The surface that the nanobody covers in this exercise is made of strands, a glycine-rich loop and a short helical stretch. It belongs to an FeS cluster biogenesis domain-containing protein from Bacillales, and the sequence used may be just one domain of it.

The target sequence is: MYFEMTKAAANFYKEELGVQKGEAVRFFVRGGEGFFFGVRKDECEPTDYQLKYNEVTFFIKPDDAWLYDGKKLVYQADNDKVGLLKA

The starting nanobody is: QVQLVESGGGLVQAGDSLRVSCAGSGFTGPIVYWGWFRQAPGKEREFVASILGNGGTYYADSVRGRFTISRDNAESMMYLQMNSLKPEDTAVYYCAAIDADSVPGGFTPEYNYWGQGTQVTVSS

The predicted pose of the binder on its target:
Amino acid sequence: MYFEMTKAAANFYKEELGVQKGEAVRFFVRGGEGFFFGVRKDECEPTDYQLKYNEVTFFIKPDDAWLYDGKKLVYQADNDKVGLLKA
Amino acid sequence: QVQLVESGGGLVQAGDSLRVSCAGSGFTGPIVYWGWFRQAPGKEREFVASILGNGGTYYADSVRGRFTISRDNAESMMYLQMNSLKPEDTAVYYCAAIDADSVPGGFTPEYNYWGQGTQVTVSS
């Protein structure tokens, strides 16, 4: 599993979600009537794919890895959003 | 630019089967979502079925058990096999798609690309 994010993207989510010390942030997939990647605070497990930035753990569960493998989250200042791009 | 073209629509009798297709072009990355939607006269466009990049499928309750979505990502094709058709299935059927390189960031879901639609008419 290869997944990256920029420091700016990590800071965007830390602020957007109001992440406190000791909390973790999950990236997940939402499908069905629409498609997008989702982000929320959640409980990390040892088997999850993890990144740490500025004392915040970001993680992806194995069931969601198919979307994130080989990808990079990049803060896009032009539209104040994070994009999921090829790494 | 991604383009989607639906085909295979027609006039059939209730109880018949029909297969509609969606041909895609211009994708720059792997396709992560395919969806079928439909719009009947005087109604809002509604979800029919979708298939994710991992093969997971979703169906509206009104078509579950009768319709089957499938795809051929190598050929940039998606299909909807419609069995046991009812007059209520009469609509213009639209496809939508998202590739991995065009997934919008953040929390806002958007369908980036839509076809022009194919008419399916089911008579009694």

All structures and binding effects here are computed, not measured. Numbering runs sequentially along each chain, with no antibody scheme. Substitutions are always in the nanobody, and each mutant is built on and compared with the baseline, the best design so far. The first baseline is the starting nanobody, which has no reliable predicted pose.

Is the mutant with Asn54 to Pro and Gly105 to Leu worth synthesizing for tighter binding? Probably not; predicted binding looks unchanged. Proline restricts the CDR2 backbone and leucine adds hydrophobic bulk to CDR3, but the nanobody still finds no dependable position on the target. The baseline stays.

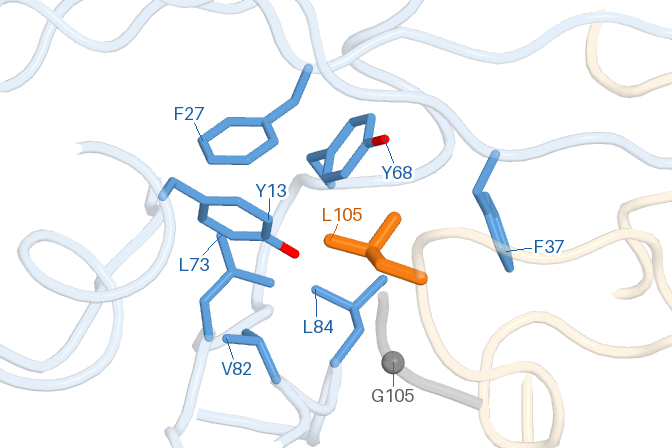
Gly105 to Leu near target Phe37, Val82 and Leu84, with the old side chain gray, the new one orange and target residues blue. Dashes in these pictures mark polar contacts in a single prediction; the text follows the consensus of the predictions, so the two can differ.

Do Val32 to Thr and Ile98 to Leu improve recognition of the target? No, predicted recognition worsens. The first makes a CDR1 side chain more polar, and the second moves a branch point in a CDR3 side chain. Neither design docks convincingly, so contacts cannot explain the decline, and both substitutions are dropped.

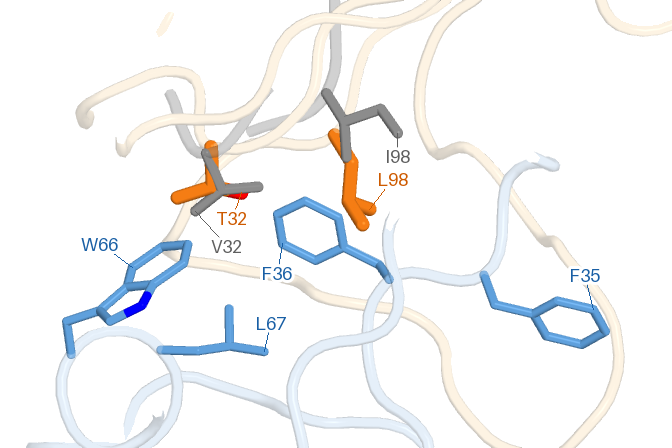
Val32 to Thr and Ile98 to Leu, with target Phe35, Phe36, Trp66 and Leu67.

Does binding get worse or better with Tyr33 to Asn and Ile98 to Gln? Worse, the prediction says. An aromatic ring in CDR1 and an aliphatic group in CDR3 both give way to polar amides. Losing hydrophobic surface may matter, but without a trustworthy pose that is a guess. The starting nanobody remains the baseline.

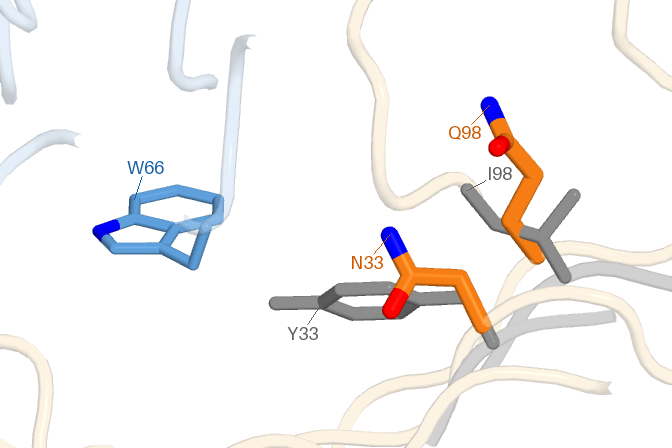
Tyr33 to Asn and Ile98 to Gln, with target Trp66 and the old binder laid onto the new pose.

Would Gly56 to Arg with Pro104 to Leu be worth making? Yes, it is predicted to bind better, and a well-defined pose now appears. In CDR2, Arg56 forms a hydrogen bond to the backbone of target Val29 and a salt bridge with target Asp64. In CDR3, Leu104 rests against target Lys71, Leu85 and Lys86. Lysine has a long hydrocarbon stem beneath its charge, so leucine is a reasonable partner. Either substitution could be responsible, and both enter the new baseline.

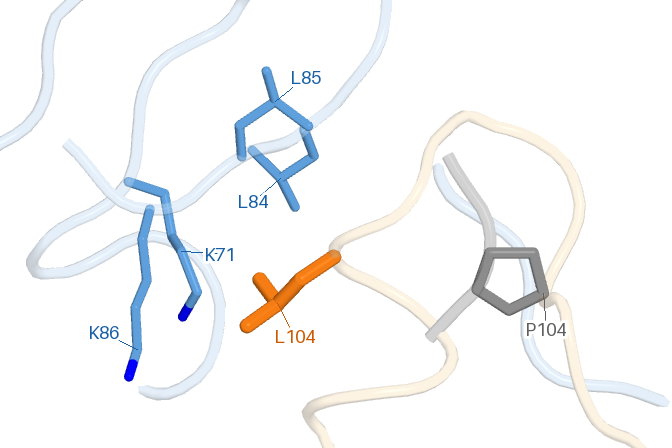
Pro104 to Leu, with target Lys71, Leu84, Leu85 and Lys86 and the old binder laid onto the new pose.

Is the target better recognized with Val32 to Glu and Arg56 to His? No, predicted recognition worsens sharply, and the pose becomes unreliable. In the baseline, Val32 lies against target Phe35 and Trp66, an aromatic patch where a carboxylate is probably costly to bury. Histidine is shorter than arginine and mostly neutral, so it is unlikely to keep the salt bridge to target Asp64. The baseline stands.

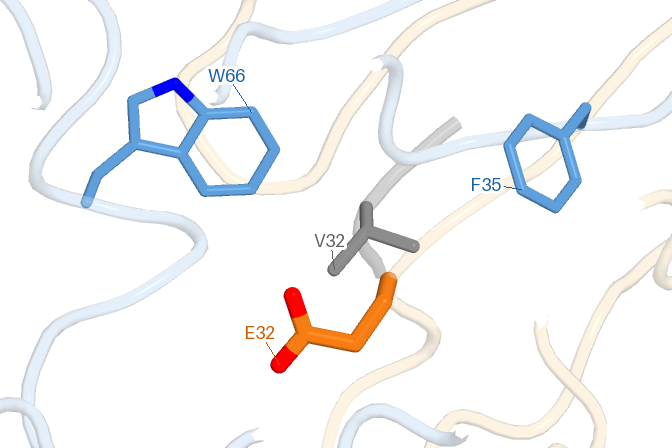
Val32 to Glu, with target Phe35 and Trp66.

Which way does binding move with Val32 to Ile and Phe107 to Trp? Most likely neither way, by the prediction. Ile32 meets target Phe35 and Trp66 just as valine does. In CDR3, Phe107 touches target Lys81, and the larger tryptophan also reaches target Gln76. The extra bulk seems tolerated but brings no clear gain, so neither substitution is kept.

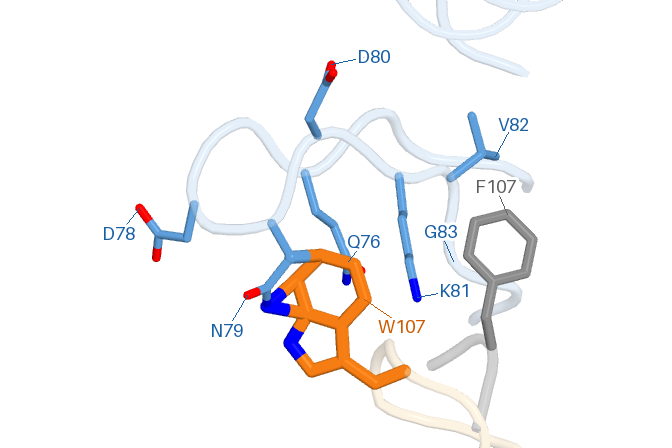
Phe107 to Trp, with target Gln76, Lys81 and nearby residues.

Does the mutant with Asn54 to Arg and Leu104 to Met merit synthesis? No, it is expected to bind far worse, and no firm pose survives. Baseline Asn54 hydrogen-bonds to the backbone of target Asp63 and sits against target Trp66, a fit that may need a short polar side chain. Methionine keeps position 104 hydrophobic but lacks leucine's branched shape against target Lys71, Leu85 and Lys86. Both are discarded.

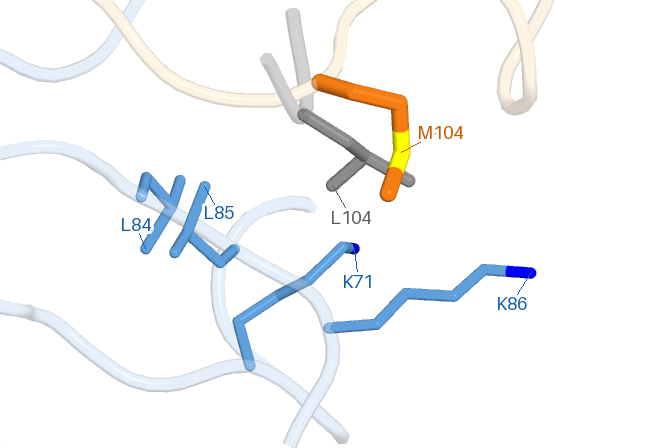
Leu104 to Met, with target Lys71, Leu84, Leu85 and Lys86.

Do Tyr33 to Phe and Gly106 to Asn sharpen recognition? No; predicted recognition is about the same. Tyr33 hydrogen-bonds to the backbone of target Gly32 and covers target Gly34 and Phe35. Phenylalanine loses that bond but keeps the packing and adds target Glu33, which suggests that the ring matters more than the hydroxyl. In CDR3, Gly106 grazes target Phe37 and Gly83, while asparagine brushes only the former. The baseline is unchanged.

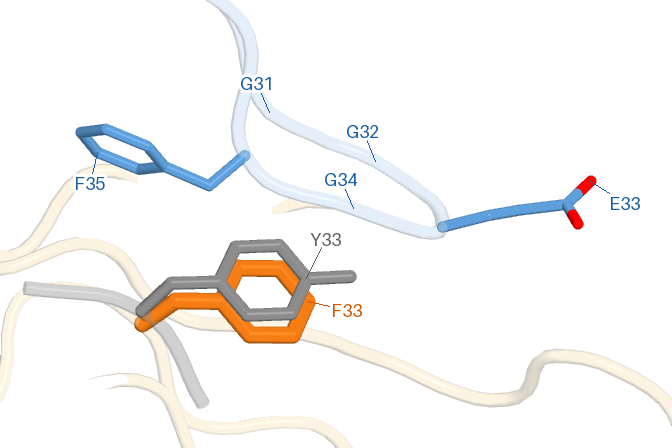
Tyr33 to Phe, with the target stretch from Gly31 to Phe35.

Is binding weaker or stronger with Asn54 to Tyr and Tyr58 to Arg? Much weaker in the prediction, with no dependable pose. Tyrosine may be too large for asparagine's place beside target Asp63 and Trp66. Tyr58, also in CDR2, lies on target Gly31 and Gly32, and arginine would bring positive charge close to target Arg30. Size, charge or both could explain the loss, and the baseline stays.

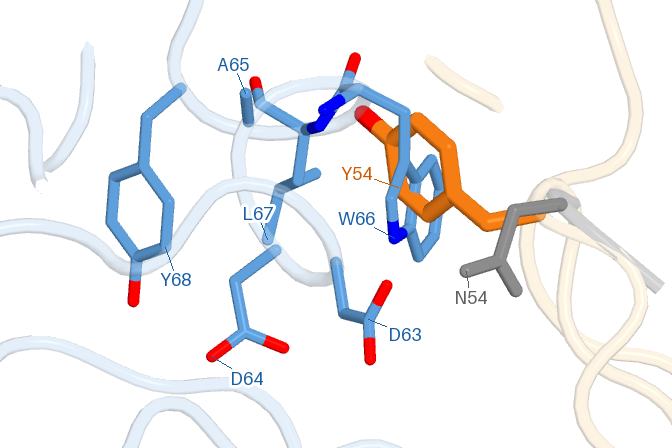
Asn54 to Tyr, laid onto the earlier design's pose, with target Asp63, Asp64 and Trp66.

For tighter binding, is it worth making Asn54 to Met with Leu104 to Phe? No, it is predicted to bind worse, and the pose is uncertain. Methionine cannot replace asparagine's side-chain hydrogen bonding near target Asp63, and a rigid ring may fit poorly where leucine meets target Lys71, Leu85 and Lys86. Each replacement of Asn54 in this baseline comes with another substitution, so its importance remains an inference. Neither change is kept.

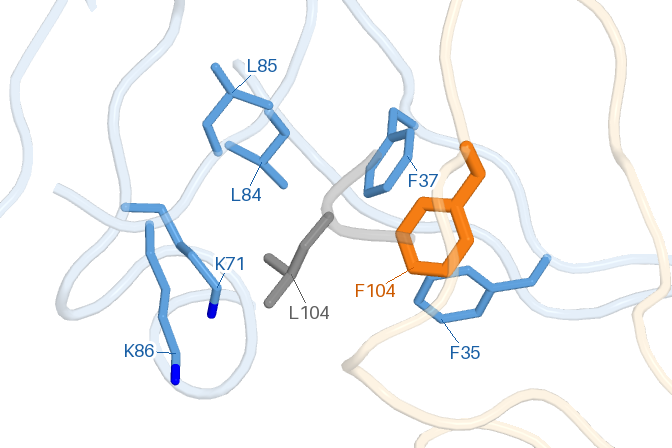
Leu104 to Phe, laid onto the earlier design's pose, with target Lys71, Leu85 and Lys86.

Does recognition benefit from Tyr33 to Ser and Gly53 to Ser? No, computed recognition falls steeply and the docking is no longer reliable. Serine at position 33 keeps a hydroxyl but gives up the ring that covers target Gly34 and Phe35, the reverse of the tolerated phenylalanine. Gly53 in CDR2 only skims target Trp66, though a side chain there might alter the loop. The baseline holds.

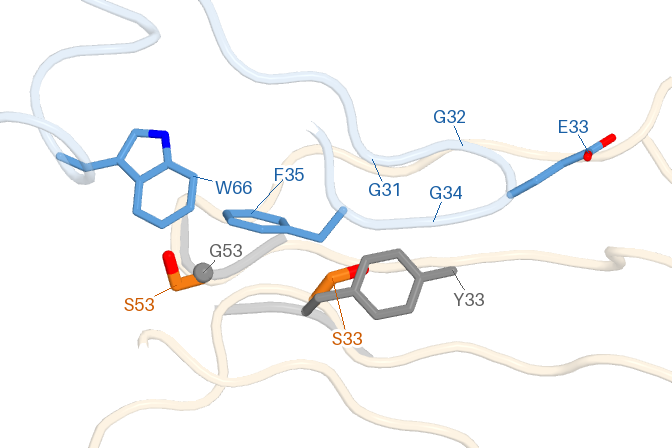
Tyr33 to Ser and Gly53 to Ser, laid onto the earlier design's pose, with target Gly32, Gly34, Phe35 and Trp66.

Do Tyr58 to Asp and Pro109 to Gly make binding worse or better? Better, according to the prediction. Where Tyr58 covers target Gly31 and Gly32, the smaller aspartate touches only the latter, and nanobody Leu52 gains contact with target Arg30. In CDR3, Pro109 has no lasting target contact, while glycine just brushes target Phe35. A smaller, acidic residue may suit the neighborhood of that arginine, or glycine may let CDR3 relax; the contacts do not settle it. Both join the baseline.

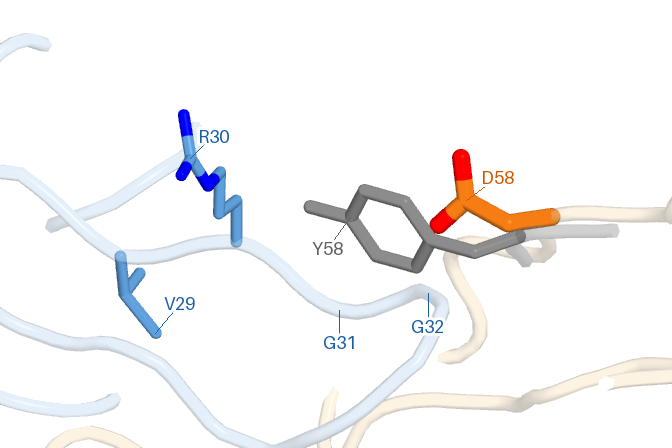
Tyr58 to Asp, with target Val29, Arg30, Gly31 and Gly32.

Should the mutant with Leu52 to Ile and Val103 to Tyr be synthesized? No, its modelled binding is worse. Leu52 in CDR2 spans target Arg30, Gly31, Phe35 and Trp66, whereas isoleucine holds only the aromatics. In CDR3, tyrosine keeps valine's contacts with target Phe35 and Phe37, adds target Phe36 and hydrogen-bonds to the backbone of target Phe37. However, nanobody Gly105 loses its backbone hydrogen bond with target Leu84, perhaps because the larger ring displaces the loop. The baseline stays.

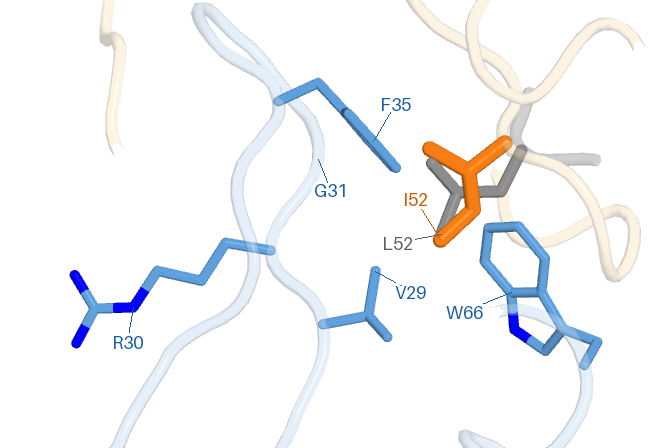
Leu52 to Ile, with target Arg30, Gly31, Phe35 and Trp66.

Do Tyr33 to Ala and Phe107 to Tyr give better recognition? No, predicted recognition is far worse. Ala33 loses tyrosine's contacts with target Gly32, Gly34 and Phe35 and meets target Phe36 instead. Phe107, which in this baseline lies on target Phe37, shifts to target Lys81 as tyrosine. Nanobody Val32 and Leu52 both leave target Phe35, and Leu52 also leaves target Arg30. Nanobody Leu52 and Ile98 pick up target Phe36, and Tyr111 bonds to the backbone of target Gly32, but this rearrangement apparently cannot compensate. It is not carried forward.

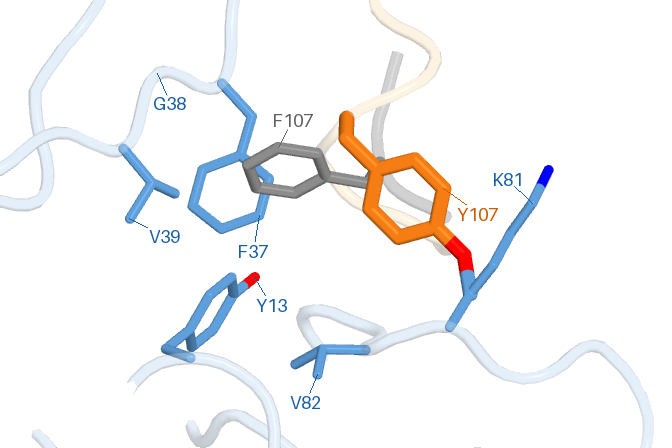
Phe107 to Tyr, with target Tyr13, Phe37, Lys81 and Val82.

Does binding fall or rise with Val32 to Ile and Phe107 to Leu? It is predicted to fall. Ile32 again preserves the contacts with target Phe35 and Trp66, while Leu107 gives up target Phe37 for target Lys81. Since Ile32 appeared earlier in a neutral mutant, the lost ring-to-ring contact is the likelier cause, although that comparison involves a different baseline. Both substitutions are left behind.

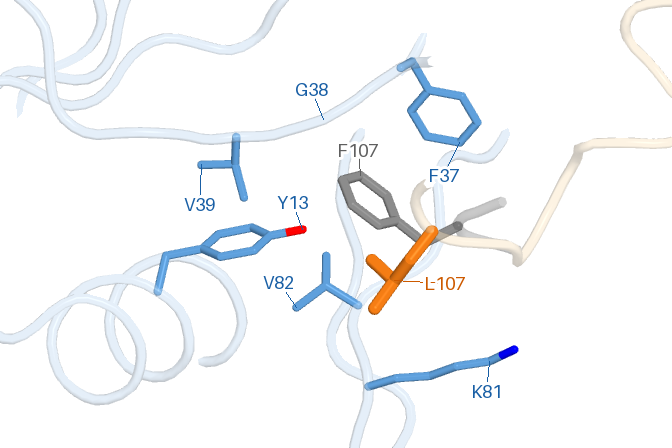
Phe107 to Leu, with target Tyr13, Phe37, Lys81 and Val82.

Is Ala100 to Glu with Tyr111 to Phe worth synthesizing? Yes, it is predicted to bind far better. Neither original CDR3 residue contacts the target consistently. Glu100 now lies along target Lys71 and forms a salt bridge with it, and Phe111 settles on target Glu33 and Gly34. Nanobody Asp101 gains a salt bridge with target Lys86, while Leu104 trades target Leu85 for Leu84. Acids suit these lysines, and removing a hydroxyl may ease the ring onto the loop, but the credit cannot be divided. This becomes the baseline.

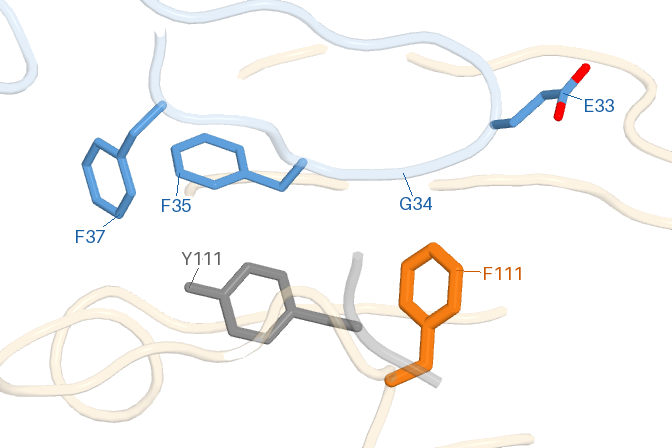
Tyr111 to Phe, with target Glu33, Gly34, Phe35 and Phe37.

Does the target get recognized better with Gly53 to Leu and Gly109 to Ser? No; computed recognition hardly changes. Leu53 presses on target Trp66, which glycine only skims. Ser109 touches target Phe35 and hydrogen-bonds to its backbone, where glycine now has no stable contact, and nanobody Tyr33 adds target Gly31. However, Glu100 loses its packing on target Lys71, and Asp101 its salt bridge with target Lys86. Gains and losses seem to cancel, and the baseline stays.

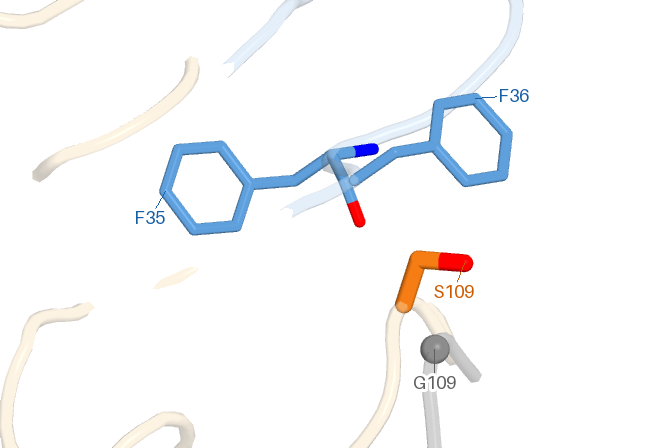
Gly109 to Ser, with target Phe35 and Phe36.

Is binding worse or better with Val103 to Pro and Gly109 to Glu? Far worse, as modelled. Proline loses valine's hold on target Phe35 and Phe37, and Glu109, like glycine, finds no steady partner. Elsewhere, Leu52 leaves target Arg30, Asn54 loses its bond to target Asp63, and Leu104 leaves target Lys71. Such scattered losses suggest that an altered CDR3 shape shifts the whole nanobody. Both substitutions are dropped.

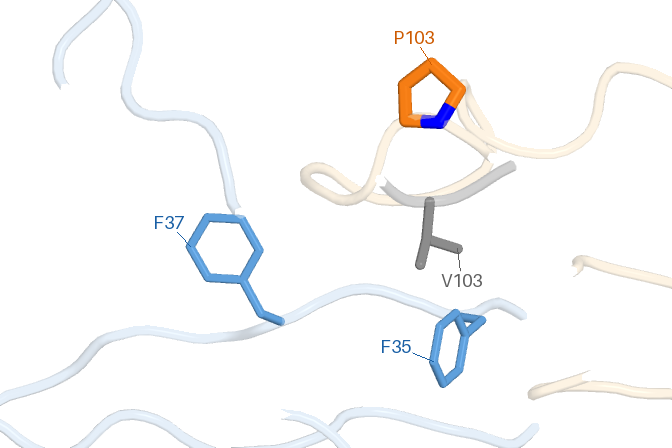
Val103 to Pro, with target Phe35 and Phe37.

The best design overall carries Gly56 to Arg, Tyr58 to Asp, Ala100 to Glu, Pro104 to Leu, Pro109 to Gly and Tyr111 to Phe. It is predicted to bind far better than the start, with a confidently modelled interface, although Arg56 no longer appears among its contacts.

Its sequence is: QVQLVESGGGLVQAGDSLRVSCAGSGFTGPIVYWGWFRQAPGKEREFVASILGNGRTDYADSVRGRFTISRDNAESMMYLQMNSLKPEDTAVYYCAAIDEDSVLGGFTGEFNYWGQGTQVTVSS

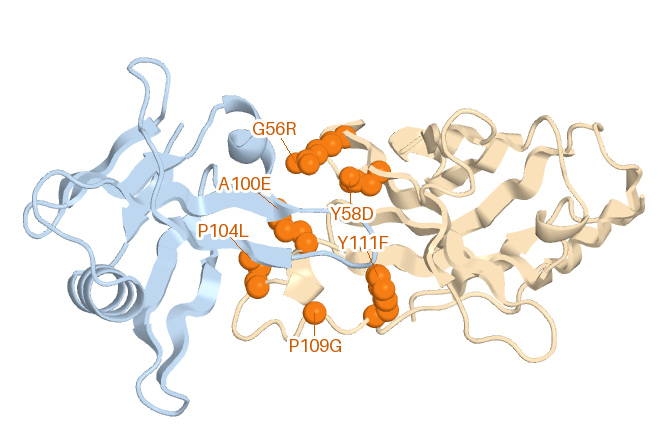
The whole final complex, with the target pale blue, the binder pale orange and side chains that differ from the start as orange spheres.

For this target, the predictions favor hydrophobic cover for its Phe35, Phe37 and Trp66: valine or isoleucine at nanobody position 32, leucine at 52, valine at 103 and phenylalanine at 107. The target's loop from Gly31 to Gly34 is met by an aromatic ring at nanobody position 33, along with Asp58, Phe111 and the framework's Phe37, Phe47 and Ser50. Nanobody Ser50, Asn54 and Gly105 hydrogen-bond to the backbone of target Gly32, Asp63 and Leu84, respectively. Target Lys71 and Lys86 favor acids at nanobody positions 100 and 101, with leucine at 104 beside their stems.

Because the substitutions come in pairs, the cautions are inferences. The predictions argue against charge at nanobody position 32, small residues at 33, long or bulky ones at 54, proline at 103, and extra contacts that come at the expense of existing hydrogen bonds or salt bridges.